Biochemist: The target is a LytTR family transcriptional regulator from Lacihabitans: MKTKTREIVPNEIIHLVADINYTTIYFKDGTSFYSSYALGHFEKKHKLPSNFLRINRSIIINTDFLGKVKNEAGKMYAYLQNGNCFKISRRRTFLFSEFD

The starting binder is this nanobody: QVQLVESGGGLVQAGGSLRLSCAASGSILRFVRRGWYRQAPGKQRELVAAILSSRFIKYADSVKGRFTISRDNAKNTVYLQMNSLKPGDTAVYYCNLGSVGYEDDPEYWGQGTQVTVSS

Structure prediction before any mutation:
């Protein structure tokens, strides 16, 4: 876990990943930061700009770095510009239905 | 609850322009998907444009190149700039907002604004 005082600039964040009671924040430069807040904290109360979207239990993505959305074998996936790929939960697929 | 107010409709000559706006009020929800739909008399409601992000925008083929969807997150507002209007664009235009908040309804519709394009 990185233990550093890093100013978090939202436009540098690619995605956030839940780790039980912690959140790993991944940046476009390939570095990461461990936060003591759970993922739900970032989703609520305008902690992140509206271009951030929770796509499943574990993942919030920055849609500014979303490369494509694909339906593969009946499941929908978000591909980020850095090549990372995450499943979109069934309850969230309605947000993407006009774009695949 | 969330209230959606469309504005900017009206009567315009063919070749003219209108700018529709849809403002959300009464909620602190974050709207992540925004769209415009239209319905002409006797026809089914159809998608005109939808925006998820600056990179994920969809237009109906009939409006591509003429209409532009945009958003203002600070004002919870979505816009539709309509250029080179044709009589076939005559319809009631509805905004649609999708949310991921804790509300009972993840999707909201406006009441509609009439656009009439005369020859």
């Amino acid at each position: 876990m990185k233990t550093k005082t890093r100013e978090i600039v939202p436009n540098e964040i690619i995605h956030l990943v839940a780790d039980i009671n912690y959140t790993t924040i991944y940046f476009k430069d390939g570095t990461s930061f461990y936060s003591s807040y759970a993922l739900g904290h970032f989703e609520k109360k305008h902690k992140l700009p509206s271009n951030f979207l929770r796509i499943n239990r574990s993942i919030i993505i920055n849609t500014d770095f979303l490369g494509k959305v694909k339906n593969e074998a009946g499941k929908m996936y978000a591909y980020l510009q850095n090549g990372n790929c995450f499943k979109i939960s069934r309850r969230r697929t309605f947000l993407f239905s006009e774009f695949d | 609850q969330v209230q959606l107010v469309e504005s900017g409709g009206g009567l315009v000559q063919a070749g003219g322009s209108l700018r529709l706006s849809c403002a959300a009020s009464g909620s602190i929800l974050r709207f992540v998907r925004r769209g415009w739909y239209r319905q002409a008399p006797g026809k089914q409601r159809e998608l005109v444009a939808a925006i998820l992000s600056s990179r994920f925008i969809k237009y109906a083929d009939s409006v591509k190149g003429r209409f532009t969807i945009s958003r203002d997150n600070a004002k919870n507002t979505v816009y539709l700039q309509m250029n080179s209007l044709k009589p076939g664009d005559t319809a009631v235009y509805y905004c649609n907002l999708g949310s991921v908040g804790y509300e009972d309804d993840p999707e909201y519709w406006g009441q509609g604004t009439q656009v009439t394009v005369s020859s």

Structural biologist: The structures and the effects on binding are all computed predictions, with no experimental test behind them.

Biochemist: Numbering each chain sequentially, the first mutant changes the binder's Leu52 to Ile and Arg55 to Tyr, both in CDR2. Leu52 rests against target Phe96 and Phe99, while Arg55 grazes target Asp64, Leu66 and Gln81. What happens?

Structural biologist: The modelled interface improves, and this becomes the current lead. Ile52 keeps both phenylalanines and adds target Thr63, while Tyr55 only brushes target Asp64. Isoleucine branches closer to the backbone and may fill this hydrophobic patch better, but neither change can be credited alone.

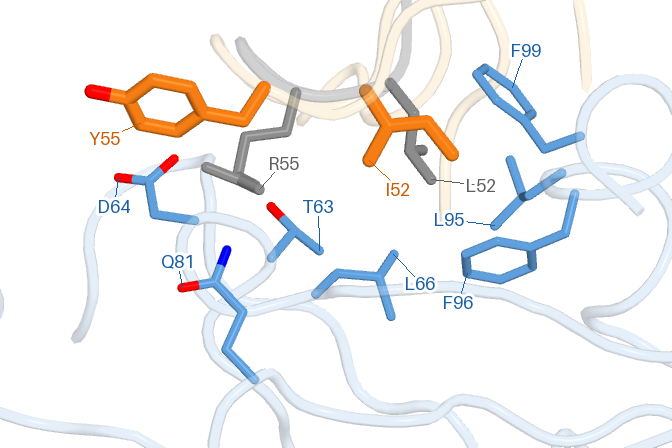
Leu52 to Ile and Arg55 to Tyr, old side chains gray and new ones orange, with target residues including Thr63, Asp64, Phe96 and Phe99 in blue. In every panel, a dashed line is a polar contact in that particular model; the discussion ignores those that don't recur across predictions.

Biochemist: In CDR1, Val32 sits against target Leu53 and Leu95. What about Val32 to Ala?

Structural biologist: That is a large predicted loss, so valine stays. The model cannot place the mutant with confidence. Alanine is probably too short to bridge the two leucines.

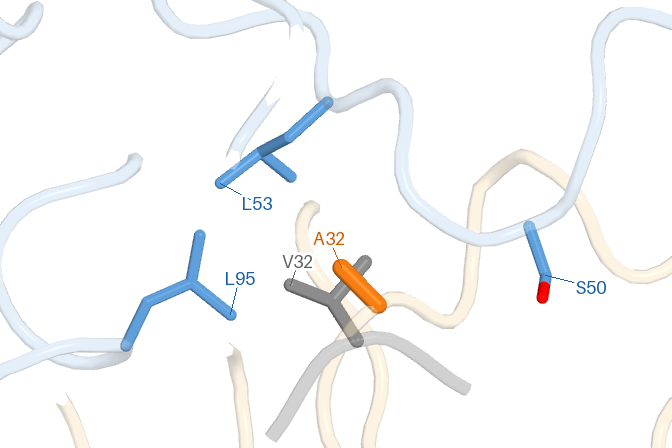
Val32 to Ala, with target Ser50, Leu53 and Leu95.

Biochemist: Arg34, also in CDR1, only skims target Ser50. How does Arg34 to Met fare?

Structural biologist: It is far less likely to bind, by the model, and is dropped. No reliable binding arrangement emerges. So faint a contact doesn't explain this, though the arginine might support the nanobody's own structure.

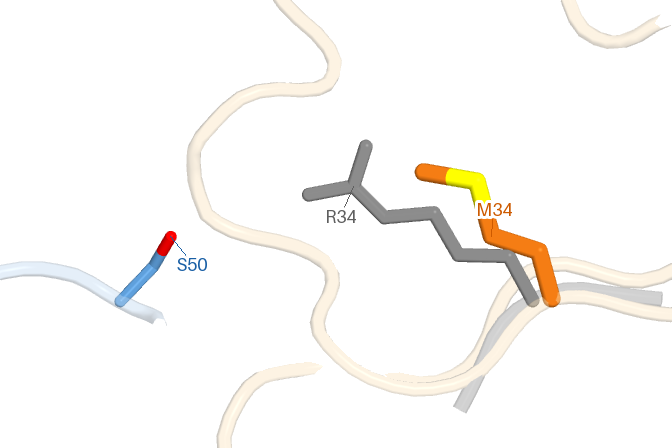
Arg34 to Met, with target Ser50.

Biochemist: Back in CDR2, Tyr55 lightly touches target Asp64. What does Tyr55 to Ser do?

Structural biologist: It is expected to enhance affinity and joins the current lead. Ser55 hydrogen-bonds to the backbone of target Asp64. A small residue probably fits closer to this target loop than a bulky ring can.

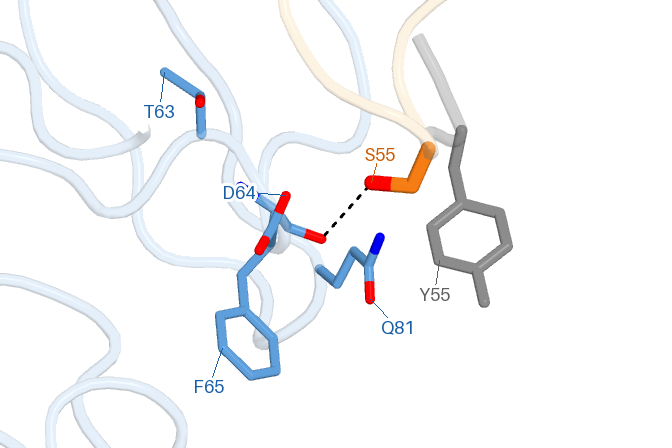
Tyr55 to Ser, with target Thr63, Asp64, Phe65 and Gln81.

Biochemist: Next is Pro106 to Ala in CDR3. The proline lies against target Phe94 in the starting design but has no consistent contact in the current lead.

Structural biologist: This gives a predicted gain and is carried forward. Ala106 only grazes target Phe94, but the binder's Glu107 now settles against that ring. Releasing proline's backbone constraint may let the neighboring residue move into place.

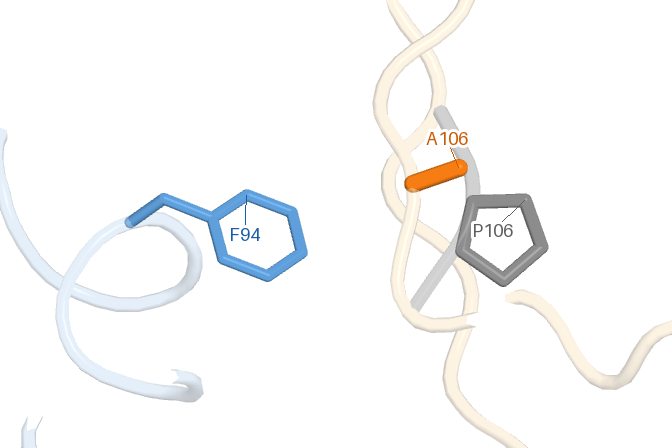
Pro106 to Ala, with target Phe94.

Biochemist: Arg30 in CDR1 hydrogen-bonds to the backbone of target Ser50 and Phe52. What comes of Arg30 to Lys?

Structural biologist: Predicted binding is about the same, and arginine remains. Lysine keeps the bond to target Phe52 and leans on target Ser50. Either long, positive side chain seems able to donate a hydrogen bond to this backbone.

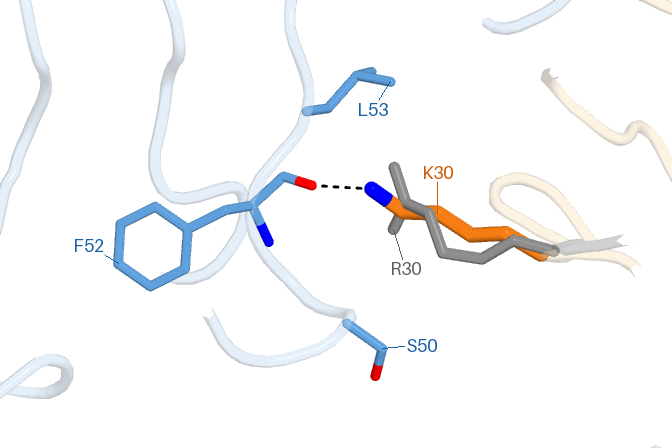
Arg30 to Lys, with target Ser50, Phe52 and Leu53.

Biochemist: Phe56 in CDR2 lies across target Leu66, Gly67, Lys68, Val69 and Phe99. And Phe56 to Gly?

Structural biologist: The modelled interface deteriorates sharply, so Phe56 is retained. The mutant has no dependable placement on the target. Losing the ring presumably uncovers a broad packing surface, and glycine may also loosen the loop.

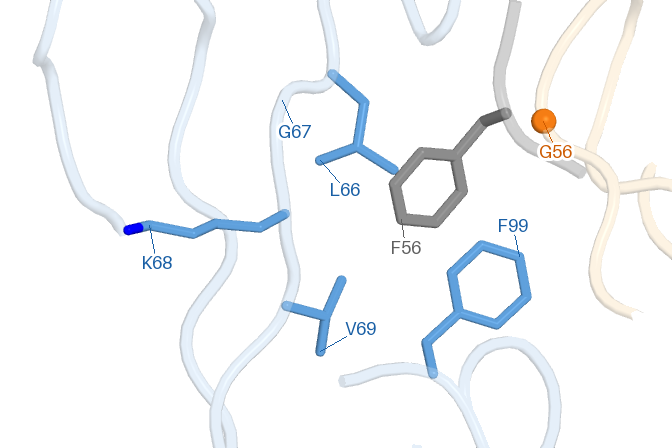
Phe56 to Gly, with target Leu66, Gly67, Lys68, Val69 and Phe99.

Biochemist: Asp104 in CDR3 has no stable partner on the target. What follows from Asp104 to Glu?

Structural biologist: The prediction is essentially unchanged, and the current lead stands. Glu104 finds no partner either, which may be why its extra length matters little. The backbone of binder Gly101 gains a hydrogen bond to target Arg91, without evident benefit.

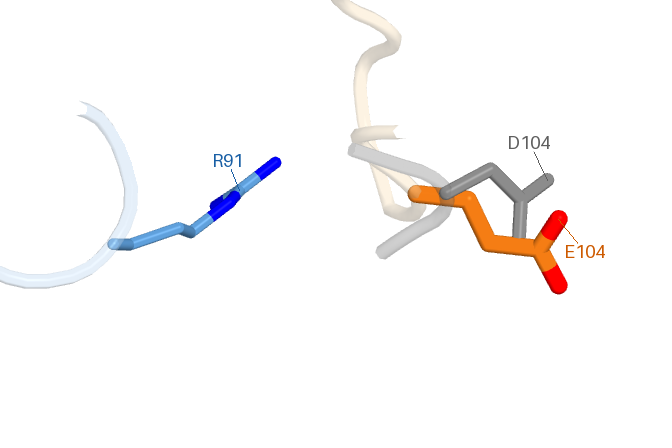
Asp104 to Glu, with target Arg91.

Biochemist: Now Ser53 to Tyr in CDR2 comes with Tyr102 to Ile in CDR3. Ser53 nestles against target Thr63 and Asp64, hydrogen-bonding to the Thr63 backbone, and Tyr102 brushes target Arg91.

Structural biologist: Together they are expected to reduce affinity greatly, and neither is kept. The model settles on no convincing complex. I suspect tyrosine crowds the serine's snug site, but the two changes aren't separated.

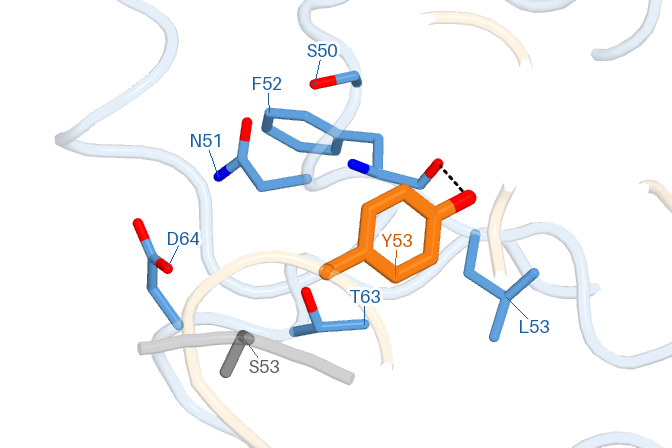
Ser53 to Tyr, with target residues including Leu53, Thr63 and Asp64.

Biochemist: Ser99 in CDR3 makes glancing contact with target Phe94. How about Ser99 to Ala?

Structural biologist: The modelled interface holds level, and serine stays. Alanine makes the same light contact, suggesting that the hydroxyl contributes little.

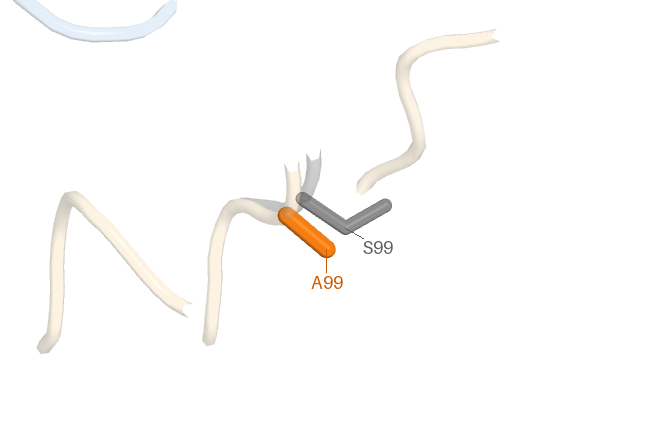
Ser99 to Ala, with no target residue near enough to draw.

Biochemist: Glu103, in the same loop, just reaches target Arg91. What does Glu103 to Asp do?

Structural biologist: It is about as likely to bind, by the model, and isn't adopted. Asp103 still grazes target Arg91. With the charge preserved, length seems unimportant for such a marginal contact.

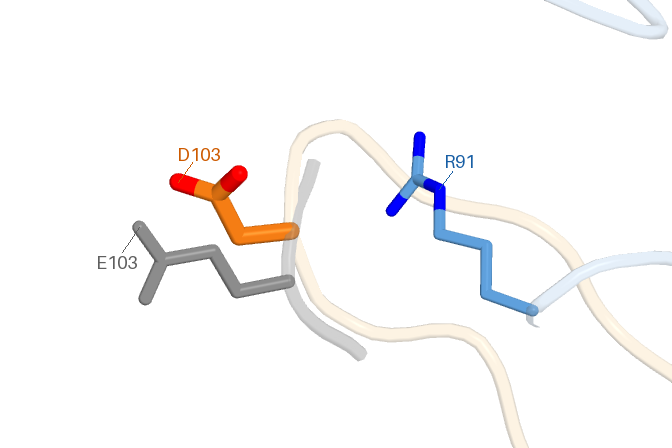
Glu103 to Asp, with target Arg91.

Biochemist: Suppose Tyr102 to Glu is paired with Asp104 to Glu. In the current lead, Tyr102 skims target Arg91 and Asp104 has no lasting contact.

Structural biologist: There is no clear predicted gain or loss, so neither carries forward. Glu102 lightly touches target Lys44 and Arg91, Glu104 remains unengaged, and the backbone of binder Gly101 again bonds to target Arg91. The added negative charge suits those basic residues but is perhaps too exposed to water to help.

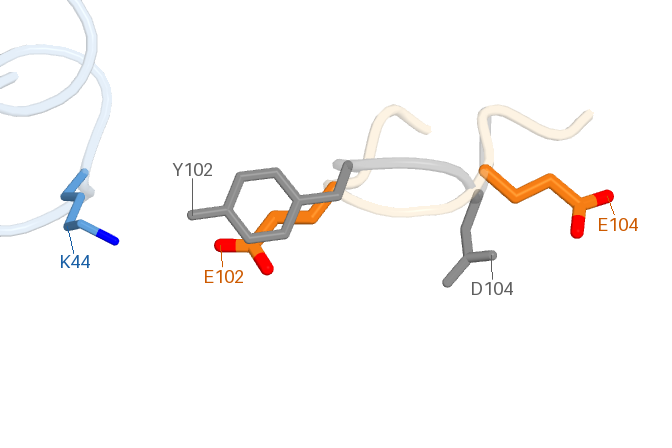
Tyr102 to Glu and Asp104 to Glu, with target Lys44.

Biochemist: Arg33 in CDR1 rests on target Leu95. What happens with Arg33 to Met?

Structural biologist: A large predicted loss follows, and arginine is kept. Met33 has no consistent target contact, and the interface rearranges. Binder Arg30 trades its bond to the target's Ser50 backbone for those of Leu48 and Pro49, and binder Arg34 bonds to the backbone of target Phe94. Binder Ser55 loses its bond to target Asp64, and binder Asp105 leaves target Phe94. Arg33 may therefore help set how the whole nanobody sits.

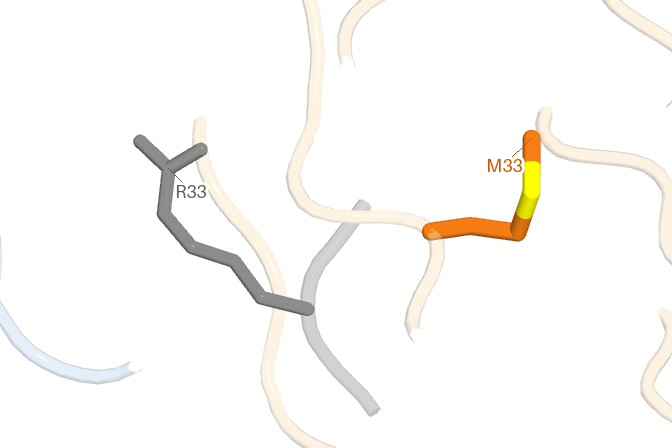
Arg33 to Met, with the old binder overlaid on the new pose and no target residue close enough to draw.

Biochemist: Another pair is Ser55 to Trp and Ser99 to Pro. Ser55 bonds to the backbone of target Asp64, and Ser99 grazes target Phe94.

Structural biologist: This mutant is much less likely to bind, by the model, and is set aside. Trp55 merely brushes target Asp64, Leu66 and Gln81. Pro99 lies against target Phe94 and makes a backbone hydrogen bond to target Arg92, while binder Tyr102 meets target Arg54 and Arg92. However, binder Arg30 loses its bonds to target Ser50 and Phe52, and the binder's framework Tyr37 stops pressing on target Glu98. Tryptophan's bulk, proline's rigidity or both may shift the binder off those anchors.

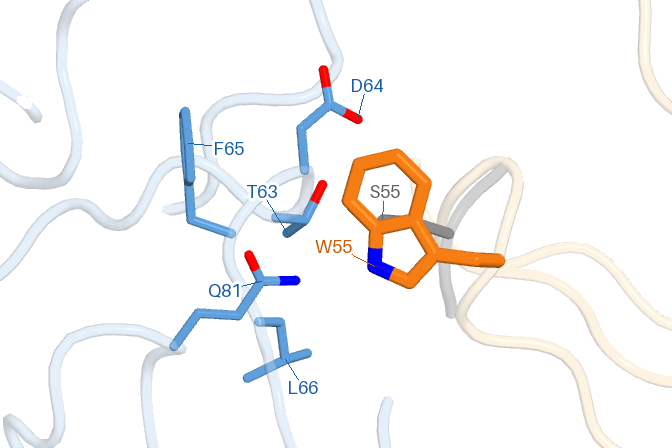
Ser55 to Trp, with target Thr63, Asp64, Phe65, Leu66 and Gln81.

Biochemist: What about Tyr102 to Phe alone, where the tyrosine has that faint contact with target Arg91?

Structural biologist: Expected affinity hardly moves, and tyrosine remains. Phe102 hydrogen-bonds to target Arg91 through its own backbone, so the tyrosine hydroxyl looks dispensable.

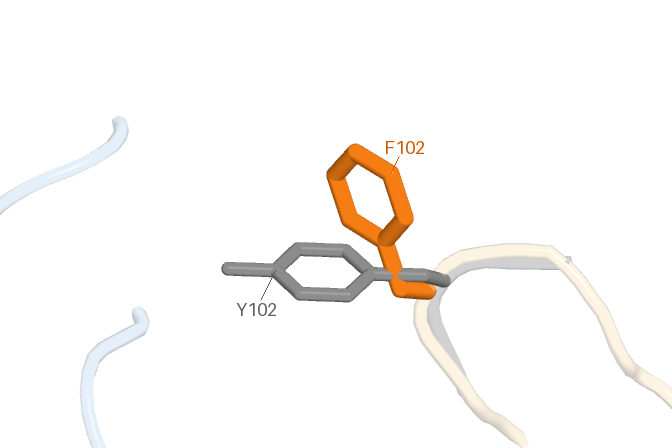
Tyr102 to Phe, with no target residue within drawing distance.

Biochemist: Ile57 in CDR2 sits at the edge of target Phe99, scarcely touching it. How does Ile57 to Pro turn out?

Structural biologist: The modelled interface deteriorates badly, so isoleucine stays. Pro57 still skims target Phe99, and binder Ser53 and Ser54 gain hydrogen bonds to target Thr63 and Asp64, respectively. But binder Arg30 loses its bonds to target Ser50 and Phe52, and binder Tyr37 loses its bond to target Glu98. Proline lacks a backbone NH and may distort this stretch enough to disturb distant contacts.

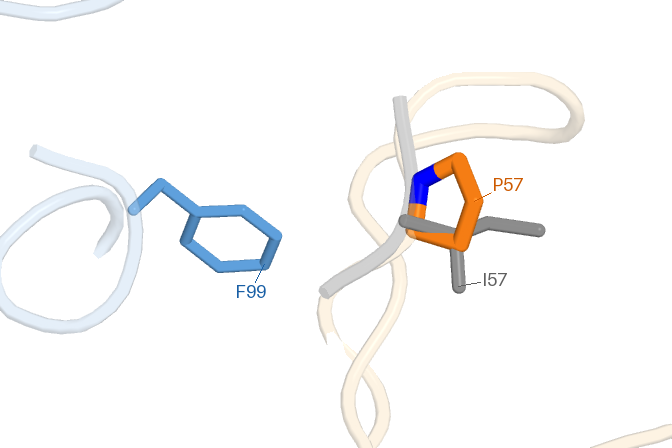
Ile57 to Pro, with target Phe99.

Biochemist: Take Ser55 to Pro with Tyr102 to Asn. The serine bonds to target Asp64, and the tyrosine brushes target Arg91.

Structural biologist: Predicted binding is comparable, leaving the current lead in place. Pro55 rests against target Asp64, and the Asn102 backbone bonds to target Arg91. Unless the changes offset each other, compactness at binder position 55 may matter more than serine's hydrogen bond.

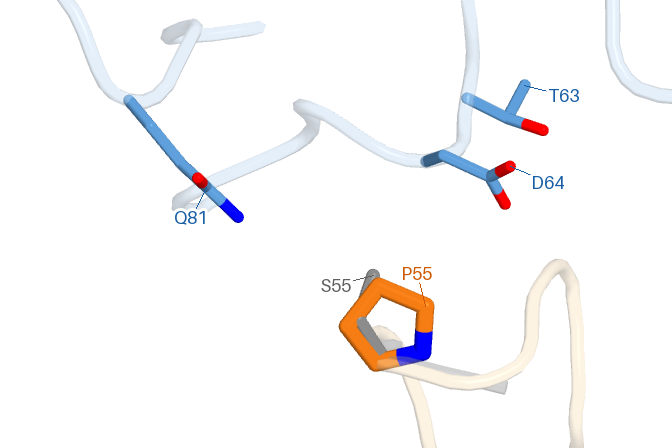
Ser55 to Pro, with target Thr63, Asp64 and Gln81.

Biochemist: Ser55 to Arg and Ala106 to Pro restore two starting residues. Ser55 has its bond to target Asp64, and Ala106 grazes target Phe94. What is the result?

Structural biologist: The pair is expected to reduce affinity and isn't kept. Arg55 makes only slight contact with target Asp64, Pro106 has no stable partner, and binder Glu107 comes away from target Phe94. That fits the earlier indications that a small residue suits position 55 and a freer backbone suits 106.

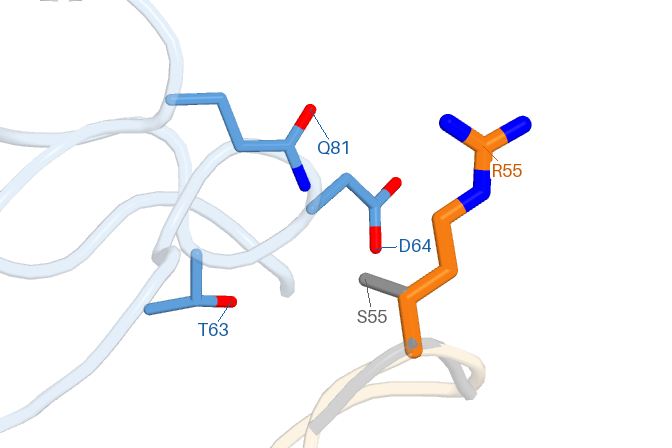
Ser55 to Arg, with target Thr63, Asp64 and Gln81.

Biochemist: Ser54 in CDR2 lightly touches target Asp64. What does Ser54 to Thr give?

Structural biologist: It is neutral in the model, and serine stays. Thr54 has no persistent target contact, so the original touch probably adds little.

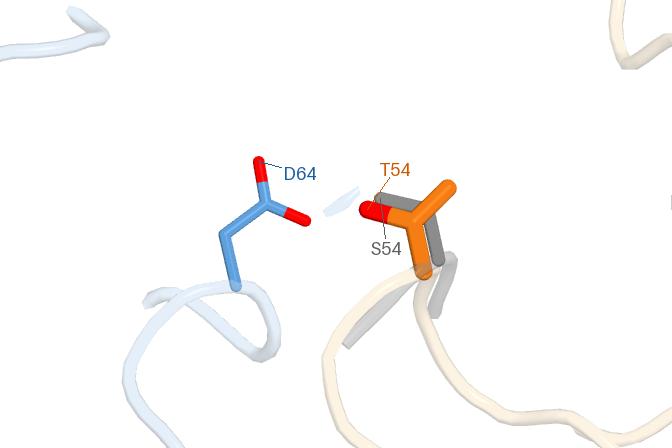
Ser54 to Thr, with target Asp64.

Biochemist: Which design comes out best overall?

Structural biologist: The current lead, which differs from the start by Leu52 to Ile, Arg55 to Ser and Pro106 to Ala. It shows a large predicted gain over the starting nanobody, and its interface is modelled with confidence. Its sequence is: QVQLVESGGGLVQAGGSLRLSCAASGSILRFVRRGWYRQAPGKQRELVAAIISSSFIKYADSVKGRFTISRDNAKNTVYLQMNSLKPGDTAVYYCNLGSVGYEDDAEYWGQGTQVTVSS

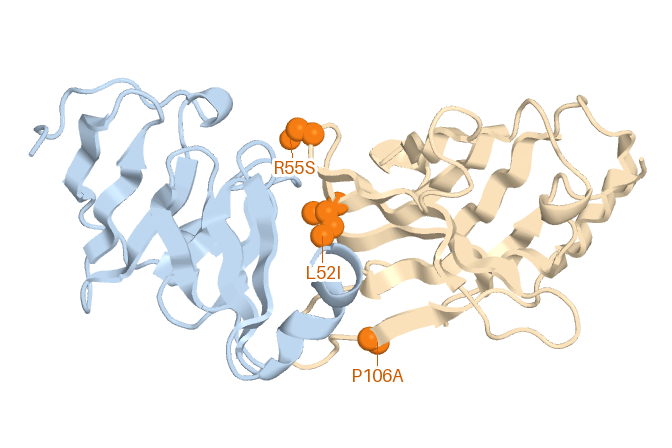
The whole final complex, with the target pale blue, the binder pale orange and the side chains that differ from the start as orange spheres.

Biochemist: So what does this target want from a binder?

Structural biologist: The predictions favor hydrophobic cover for the target's Leu53, Leu95, Phe96 and Phe99. Binder Val32 and Val100 meet the leucines, Ile52 meets the phenylalanines, and Ala50 and Lys58 flank target Phe99. The aromatic ring of binder Phe56 spans from there to target Leu66 through Val69.

Around that core, they favor hydrogen-bond donors facing the target's backbone: arginine or lysine at binder position 30, and serine at 53. Position 55 appears to suit a compact residue, and 106 does better with alanine than proline. Binder Tyr37 bonds to target Glu98, and binder Asp105 forms salt bridges with target Arg91 and Arg92, though no mutant changes either binder residue.

The predictions argue against shrinking binder Val32 or Phe56, replacing Arg33 or Arg34 with methionine, or putting proline at 57. Bulky aromatics at 53 and 55 also look risky, although the large losses there come from paired changes. Conservative changes at binder positions 54, 99 and 102 to 104 make little difference. Overall, the model favors keeping the hydrophobic core and the Arg30 and Tyr37 anchors over trading them for new contacts elsewhere.